# Mutations in a minibinder against an actinomycete carrier domain

A lone tryptophan, flanked by acidic residues in a loop, marks the site considered here on a carrier domain-containing protein from Actinomycetes. Beside the loop lies a helix bearing small polar, aliphatic and acidic side chains.

Target sequence: MSDTAAITTDEVKQRIRELLADLFGSDRFVSDVPDTVSLREAGLPSTALVSLLVAMEDAFGFEWDDDVEPEVLRSIESLAGHVVALRG

Starting minibinder, 93 residues: PSKRELLEVVFRGLRLYMKGLIYKEKGEPPPEEFLKKSEELRKEAEEKIKEAEREGQKEAVEALKLVVKAAKQELTFEELEKLIDFIFDKKLQ

Folding the sequences together gives this model.
């Protein structure tokens, strides 16, 4: 119960930041983005956002549903909340 | 089509395109259900193009044509960017 089901919001946020750094961290496009700020307002290109969404499916072992609300995709916090909700 | 209907179709197009990329990246054949959903979306988008053309909704026609390409896994990177902008910036208006 503990290891496979024990994923926290903070852990998910950190994993999302690691994915961003891996995808774009060797370049000036990656920045320290506050958890609640829109990724697009923070300067993330639209194609980078799609790359993140694809990477999250592999990293967290889930599939994005066709009917996910666009607000879920806005920020690190909203993305992390969605992942935690799937596990909870 | 209404603005909400258009956004819903655009998001479905993005999601199907992303799933297609995932299958391709992992070297997995797409399942039959994915192929059926893609064909259903393509048909729906083409029907809505006809409706949008009759109503003079030029921006909707552009977005729906991108959805048709997404359903066929034929988007360029520039076209993908435009599709994403519909969802987040609502630049069709």
């Amino acid at each position: 119960m503990s290891d496979t089901a024990a994923i926290t919001t903070d852990e998910v946020k950190q994993r999302i930041r690691e994915l961003l750094a891996d995808l774009f961290g060797s370049d000036r496009f990656v920045s320290d983005v506050p958890d609640t700020v829109s990724l697009r307002e923070a300067g993330l290109p639209s194609t980078a956002l799609v790359s993140l969404l694809v990477a999250m499916e592999d990293a967290f072992g889930f599939e994005w549903d066709d009917d996910v609300e666009p607000e879920v995709l806005r920020s690190i916090e909203s993305l992390a909340g969605h992942v935690v909700a799937l596990r909870g | 089509p209404s603005k909400r209907e258009l956004l819903e179709v655009v998001f479905r197009g993005l999601r199907l395109y992303m799933k297609g990329l995932i299958y391709k990246e992992k070297g997995e054949p797409p399942p039959e259900e994915f192929l059926k959903k893609s064909e259903e979306l393509r048909k729906e988008a083409e029907e809505k193009i006809k409706e949008a053309e009759r109503e003079g909704q030029k921006e909707a026609v552009e977005a729906l044509k991108l959805v048709v390409k997404a359903a066929k896994q034929e988007l360029t990177f520039e076209e993908l960017e435009k599709l994403i902008d519909f969802i987040f910036d609502k630049k069709l208006q």

All structures and effects on binding are computed, not measured. Each variant is compared with the parent sequence, meaning the best design up to that point. The first parent is the starting design, which cannot be placed on the target with confidence.

## K19N

K19N, in binder helix 1, is predicted to impair binding. It shortens the side chain and removes a positive charge, but neither version has a reliable placement from which to read contacts.

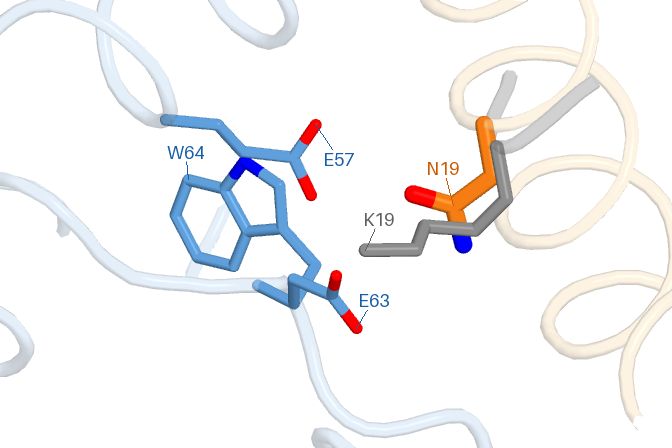
K19N, with the old side chain in gray, the new one in orange and target Glu57, Glu63 and Trp64 in blue. Dashes in these pictures mark polar contacts in a single prediction; only those that persist from model to model count as bonds in the text.

## P1M

P1M is predicted to be harmless but brings no gain and is not kept. With either proline or methionine in the binder's N-terminal loop, the binding mode stays uncertain.

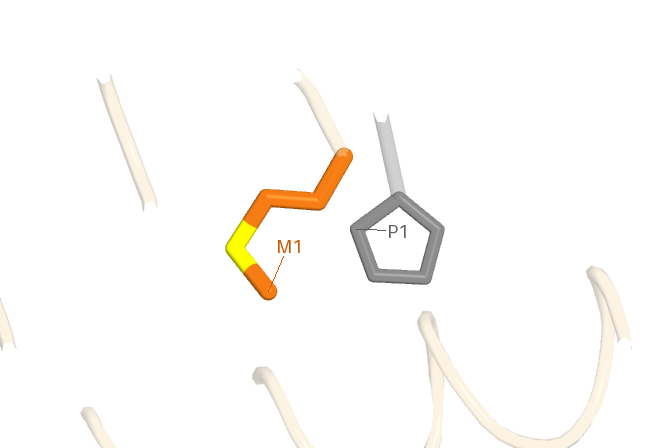
P1M, with no target residue near enough to draw.

## F11H and I22E

Together, F11H and I22E come out behind in the prediction. Both make binder helix 1 less hydrophobic, but without a dependable complex or separate variants, neither can be singled out.

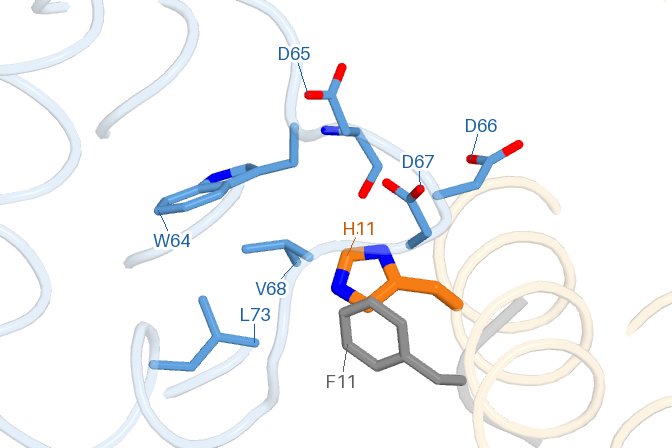
F11H with target Trp64, Asp66, Val68 and Leu73.

## K26I and K37L

The modelled interaction gets weaker with K26I and K37L, in binder helices 1 and 2. Losing two positive charges may reduce attraction to this acidic target, although there are no trustworthy contacts to confirm it.

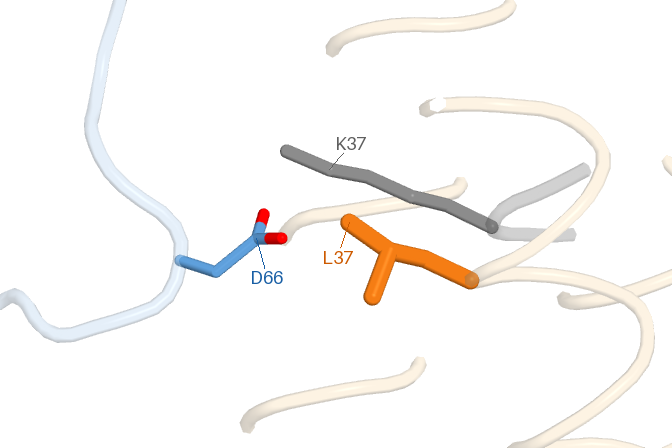
K37L with target Asp66.

## K19R

K19R is predicted to improve binding greatly, and this variant becomes the parent sequence. The binder now takes a well-defined position, with Arg19 of helix 1 resting against target Val54 and forming salt bridges to target Glu57 and Asp58. Arginine's broad guanidinium group probably spans these adjacent carboxylates better than lysine's single amine or the short, neutral asparagine.

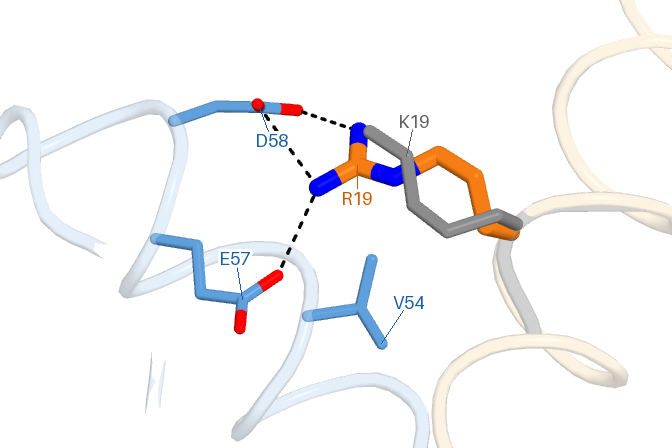
K19R with target Val54, Glu57 and Asp58, the old binder superimposed on the new pose.

## F11R

F11R is predicted to be severely damaging. In the parent, binder Phe11 lies between helix and loop residues of the target, touching Leu53, Trp64, Asp65, Asp66, Val68 and Leu73. With arginine, the defined binding mode is lost. Despite its acidic rim, this pocket seems to need a nonpolar occupant.

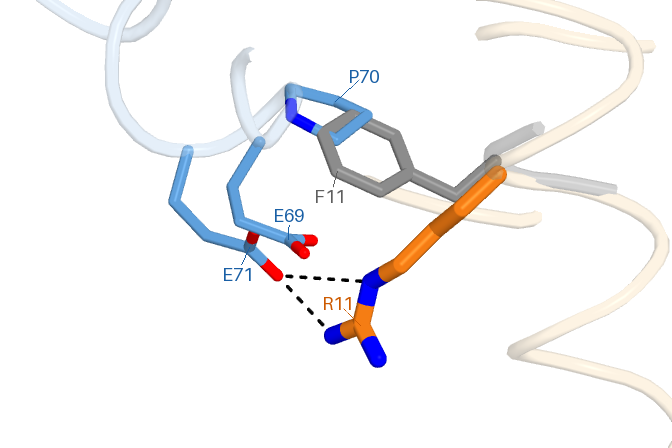
F11R with target Glu69, Pro70 and Glu71, the old binder superimposed on the new pose.

## M18I and A84 in place of isoleucine (I84A)

M18I with I84A comes out far ahead in the prediction, and both are carried forward. In binder helix 1, Met18 touches target Val50 and Ser51, whereas Ile18 meets Val50 and Val54, a wholly aliphatic match. In helix 4, the change to Ala84 exchanges target Val50 for Thr47 while keeping Ser46.

Binder Leu14, Arg15 and Glu81 gain contacts with target Val50, Val54 and Thr47, respectively. Meanwhile, binder Ile22 leaves target Val54, and binder Phe88 leaves target Arg40 and Leu73. The helices may be settling into a better fit, but the two mutations' contributions cannot be separated.

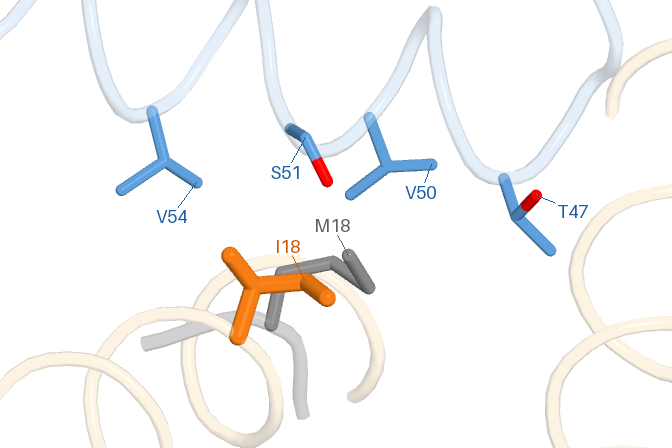
M18I with target Thr47, Val50, Ser51 and Val54.

## F88Y

F88Y is predicted to be tolerated, without advantage, so the parent stands. Phe88 in binder helix 4 covers target Ser46, Leu49 and Val50. Tyrosine trades Val50 for target Arg40 and Pro45 and adds hydrogen bonds to Arg40 and the Leu44 backbone. Losses elsewhere, including the salt bridge from binder Asp85 to target Arg40, may cancel these gains.

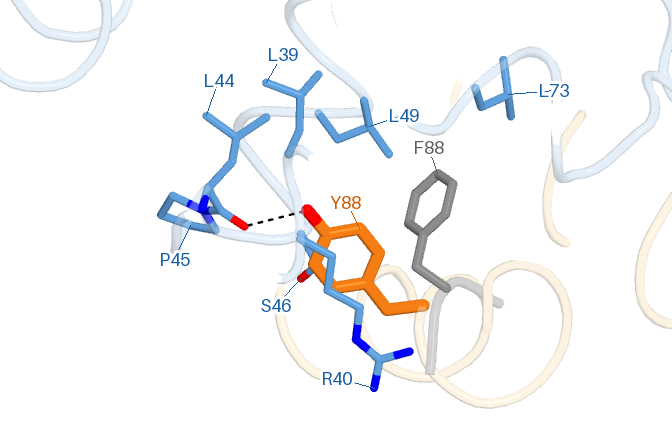
F88Y with target Arg40, Leu44, Pro45, Ser46 and Leu49.

## L92V

L92V leaves the modelled interaction essentially unchanged and is not adopted. Leu92, at the end of binder helix 4, leans on target Pro70, while the shorter valine finds no lasting partner. This peripheral contact appears to contribute little.

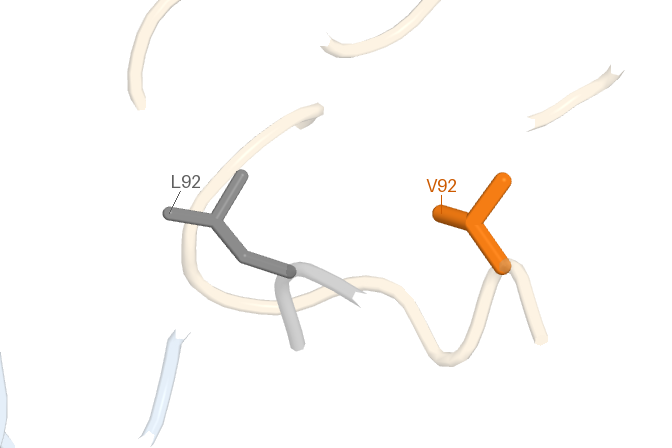
L92V, the old binder superimposed on the new pose, with no target residue near enough to draw.

## L92F

L92F comes out level in the prediction, and leucine stays. The larger ring keeps target Pro70 and reaches Arg40, which binder Phe88 also engages. Binder Asp85, however, loses its links to target Arg40 and Ser46, suggesting an even exchange.

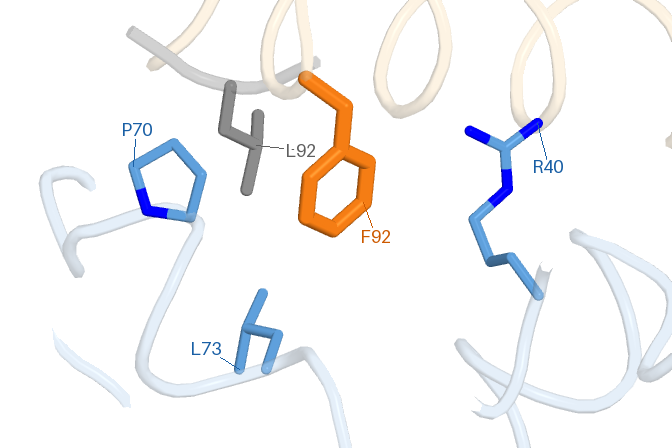
L92F with target Arg40, Pro70 and Leu73, the old binder superimposed on the new pose.

## A84Q

A84Q is predicted to be very harmful. Glutamine retains alanine's contacts with target Ser46 and Thr47, adding Val50 and a hydrogen bond to the Thr47 backbone. Yet binder Glu81 parts from target Thr47, and binder Asp85 loses a hydrogen bond to target Ser46. A bulky residue may hold helix 4 away from this surface, which would also fit the earlier result for replacing isoleucine.

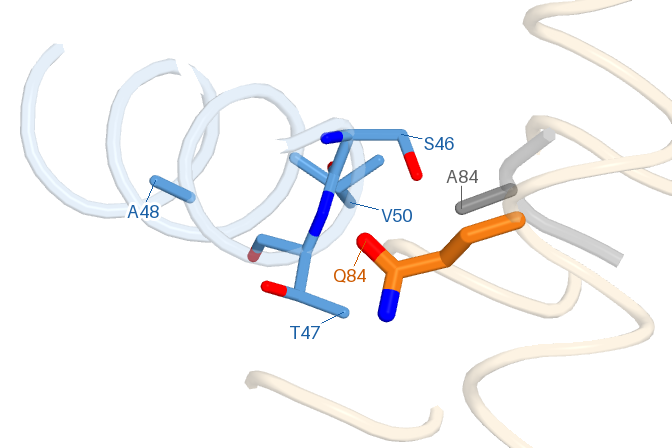
A84Q with target Ser46, Thr47, Ala48 and Val50.

## F77L

F77L is predicted to be harmless, though no better than the parent. Phe77 in binder helix 4 touches target Thr47, and leucine makes no persistent contact, so the ring seems dispensable.

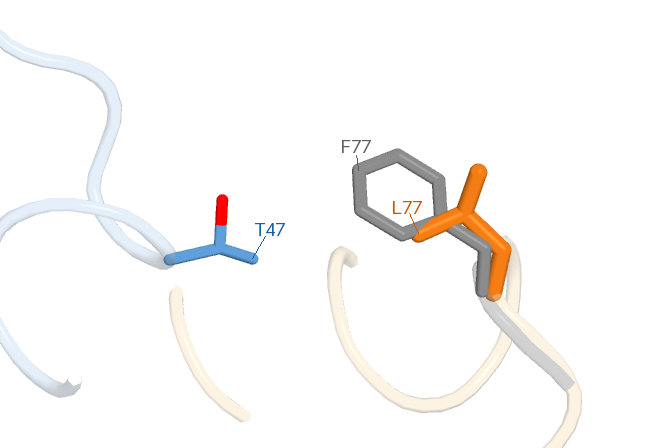
F77L with target Thr47.

## R15W

The modelled interaction gets much weaker with R15W. Arg15 in binder helix 1 links the target's helix and loop through salt bridges to Glu57 and Asp66. It also lies against target Val54 and Trp64 and hydrogen-bonds to the Trp64 backbone. Tryptophan, rigid and uncharged, cannot form those salt bridges, and the variant has no reliable placement.

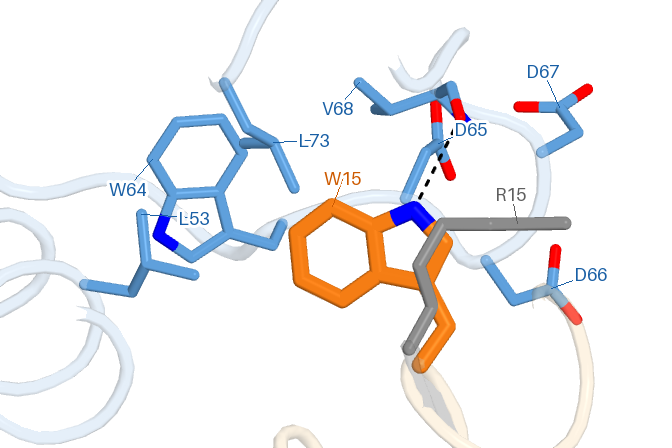
R15W with target Leu53, Trp64, Asp66 and Val68, the old binder superimposed on the new pose.

## R15Y

R15Y is predicted to impair binding severely. Arginine's network again gives way to an uncertain binding mode. Tyrosine can donate a hydrogen bond, so the missing ingredient is probably a positive charge on a long, flexible side chain.

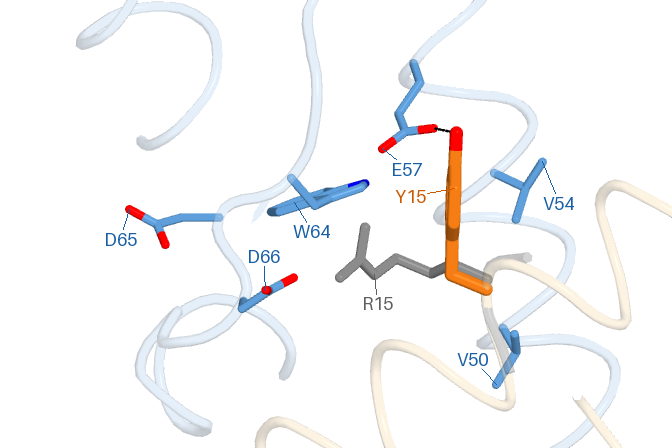
R15Y with target Val54, Glu57, Trp64 and Asp66.

## E81Q

E81Q makes no real difference to predicted binding and is not retained. Glutamate and glutamine at this binder helix 4 position both touch the neutral target Thr47, a contact that apparently needs no charge.

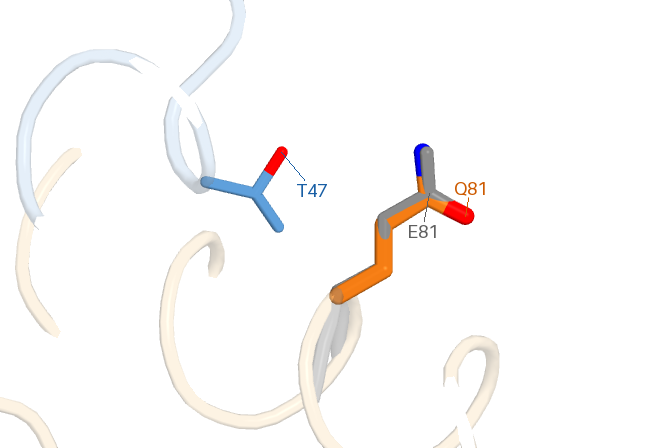
E81Q with target Thr47.

## F11Y and R19K

The pair F11Y and R19K comes out far behind in the prediction. Binder Tyr11 keeps phenylalanine's contacts with target Leu53, Trp64, Asp66 and Val68 and adds Leu73. Binder Lys19 pairs with target Glu57 but loses Asp58. That loss agrees with the earlier predicted advantage of arginine, although a hydroxyl in the nonpolar pocket may carry its own cost.

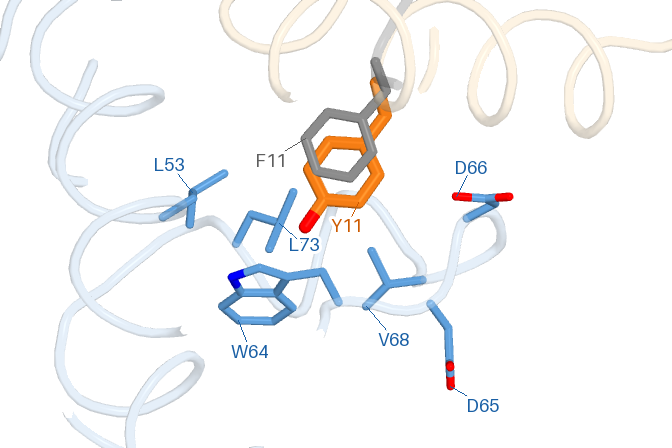
F11Y with target Leu53, Trp64, Asp66, Val68 and Leu73.

## I87Y

I87Y is predicted to be advantageous and joins the parent sequence. Ile87 in binder helix 4 has no stable target partner, and tyrosine only grazes target Val68 and Leu73, which hardly explains the gain. The effect may be indirect: neighbouring Phe88 now reaches target Leu53 and Arg40, with a backbone hydrogen bond to the latter, although binder Asp85 gives up its Arg40 salt bridge and its backbone hydrogen bond with target Ser46.

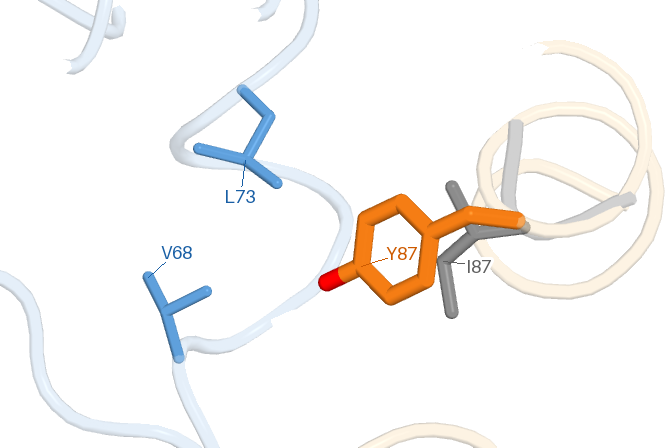
I87Y with target Val68 and Leu73.

## R15Y and F88K

Combining R15Y and F88K is predicted to be highly damaging. Binder Tyr15 touches target Val54 and hydrogen-bonds to Glu57, but both of arginine's salt bridges disappear. Binder Lys88 hydrogen-bonds to target Ser46 and the Leu44 backbone while abandoning Arg40, Val50 and Leu53. Binder Phe11 also loses part of its pocket. Since R15Y alone is predicted to be very harmful in the previous parent, the share of F88K is unknown.

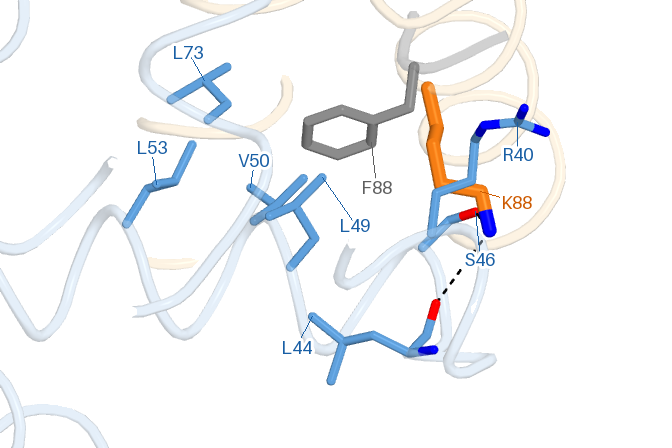
F88K with target Arg40, Leu44, Ser46, Leu49, Val50 and Leu53.

## R12Y

R12Y is predicted to be tolerated, with no benefit, and the parent is unchanged. In binder helix 1, tyrosine stays against target Asp66 but lacks arginine's salt bridge. That bridge may be expendable because binder Arg15 also pairs with Asp66.

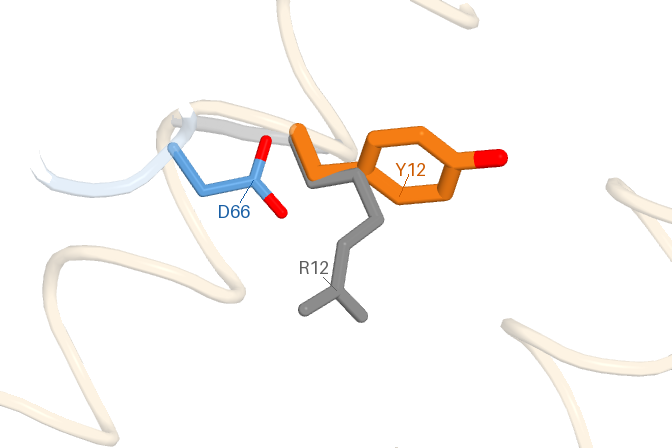
R12Y with target Asp66.

## The best design and what the target favors

The best design carries M18I, K19R, I84A and I87Y. It forms a confidently modelled complex and is predicted to bind far better than the start.

Final sequence: PSKRELLEVVFRGLRLYIRGLIYKEKGEPPPEEFLKKSEELRKEAEEKIKEAEREGQKEAVEALKLVVKAAKQELTFEELEKLADFYFDKKLQ

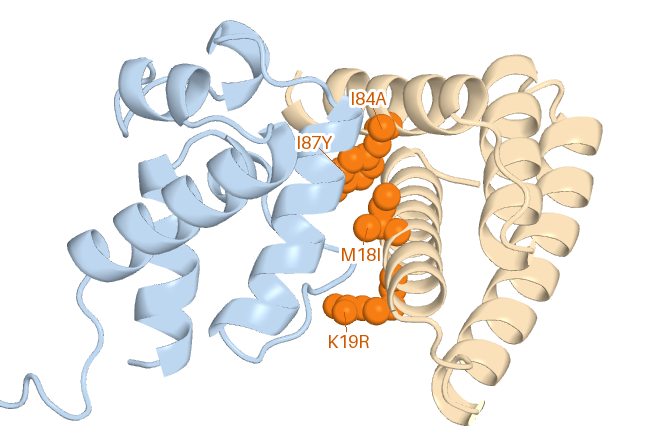
The final complex, with the target in pale blue, the binder in pale orange and side chains that differ from the start as orange spheres.

The predictions favor an interface carried by binder helices 1 and 4. On helix 1, they favor arginine at positions 15 and 19, each spanning two target carboxylates: Glu57 and Asp66 for the first, Glu57 and Asp58 for the second. Phenylalanine at 11 suits the pocket formed by target Leu53, Trp64 and Val68, while aliphatic residues at 14 and 18 together cover target Val50 and Val54.

On helix 4, they favor a small residue at 84 against target Ser46 and Thr47, and tyrosine at 87. Either phenylalanine or tyrosine serves at 88, over target Leu49. Binder positions 12, 77, 81 and 92 accept the substitutions tried without predicted gain.

The predictions argue against aromatic residues at 15, lysine or asparagine at 19, a charged side chain at 11 and bulk at 84. An added contact is not enough in itself, since several variants gain one while disturbing others and come out level or behind.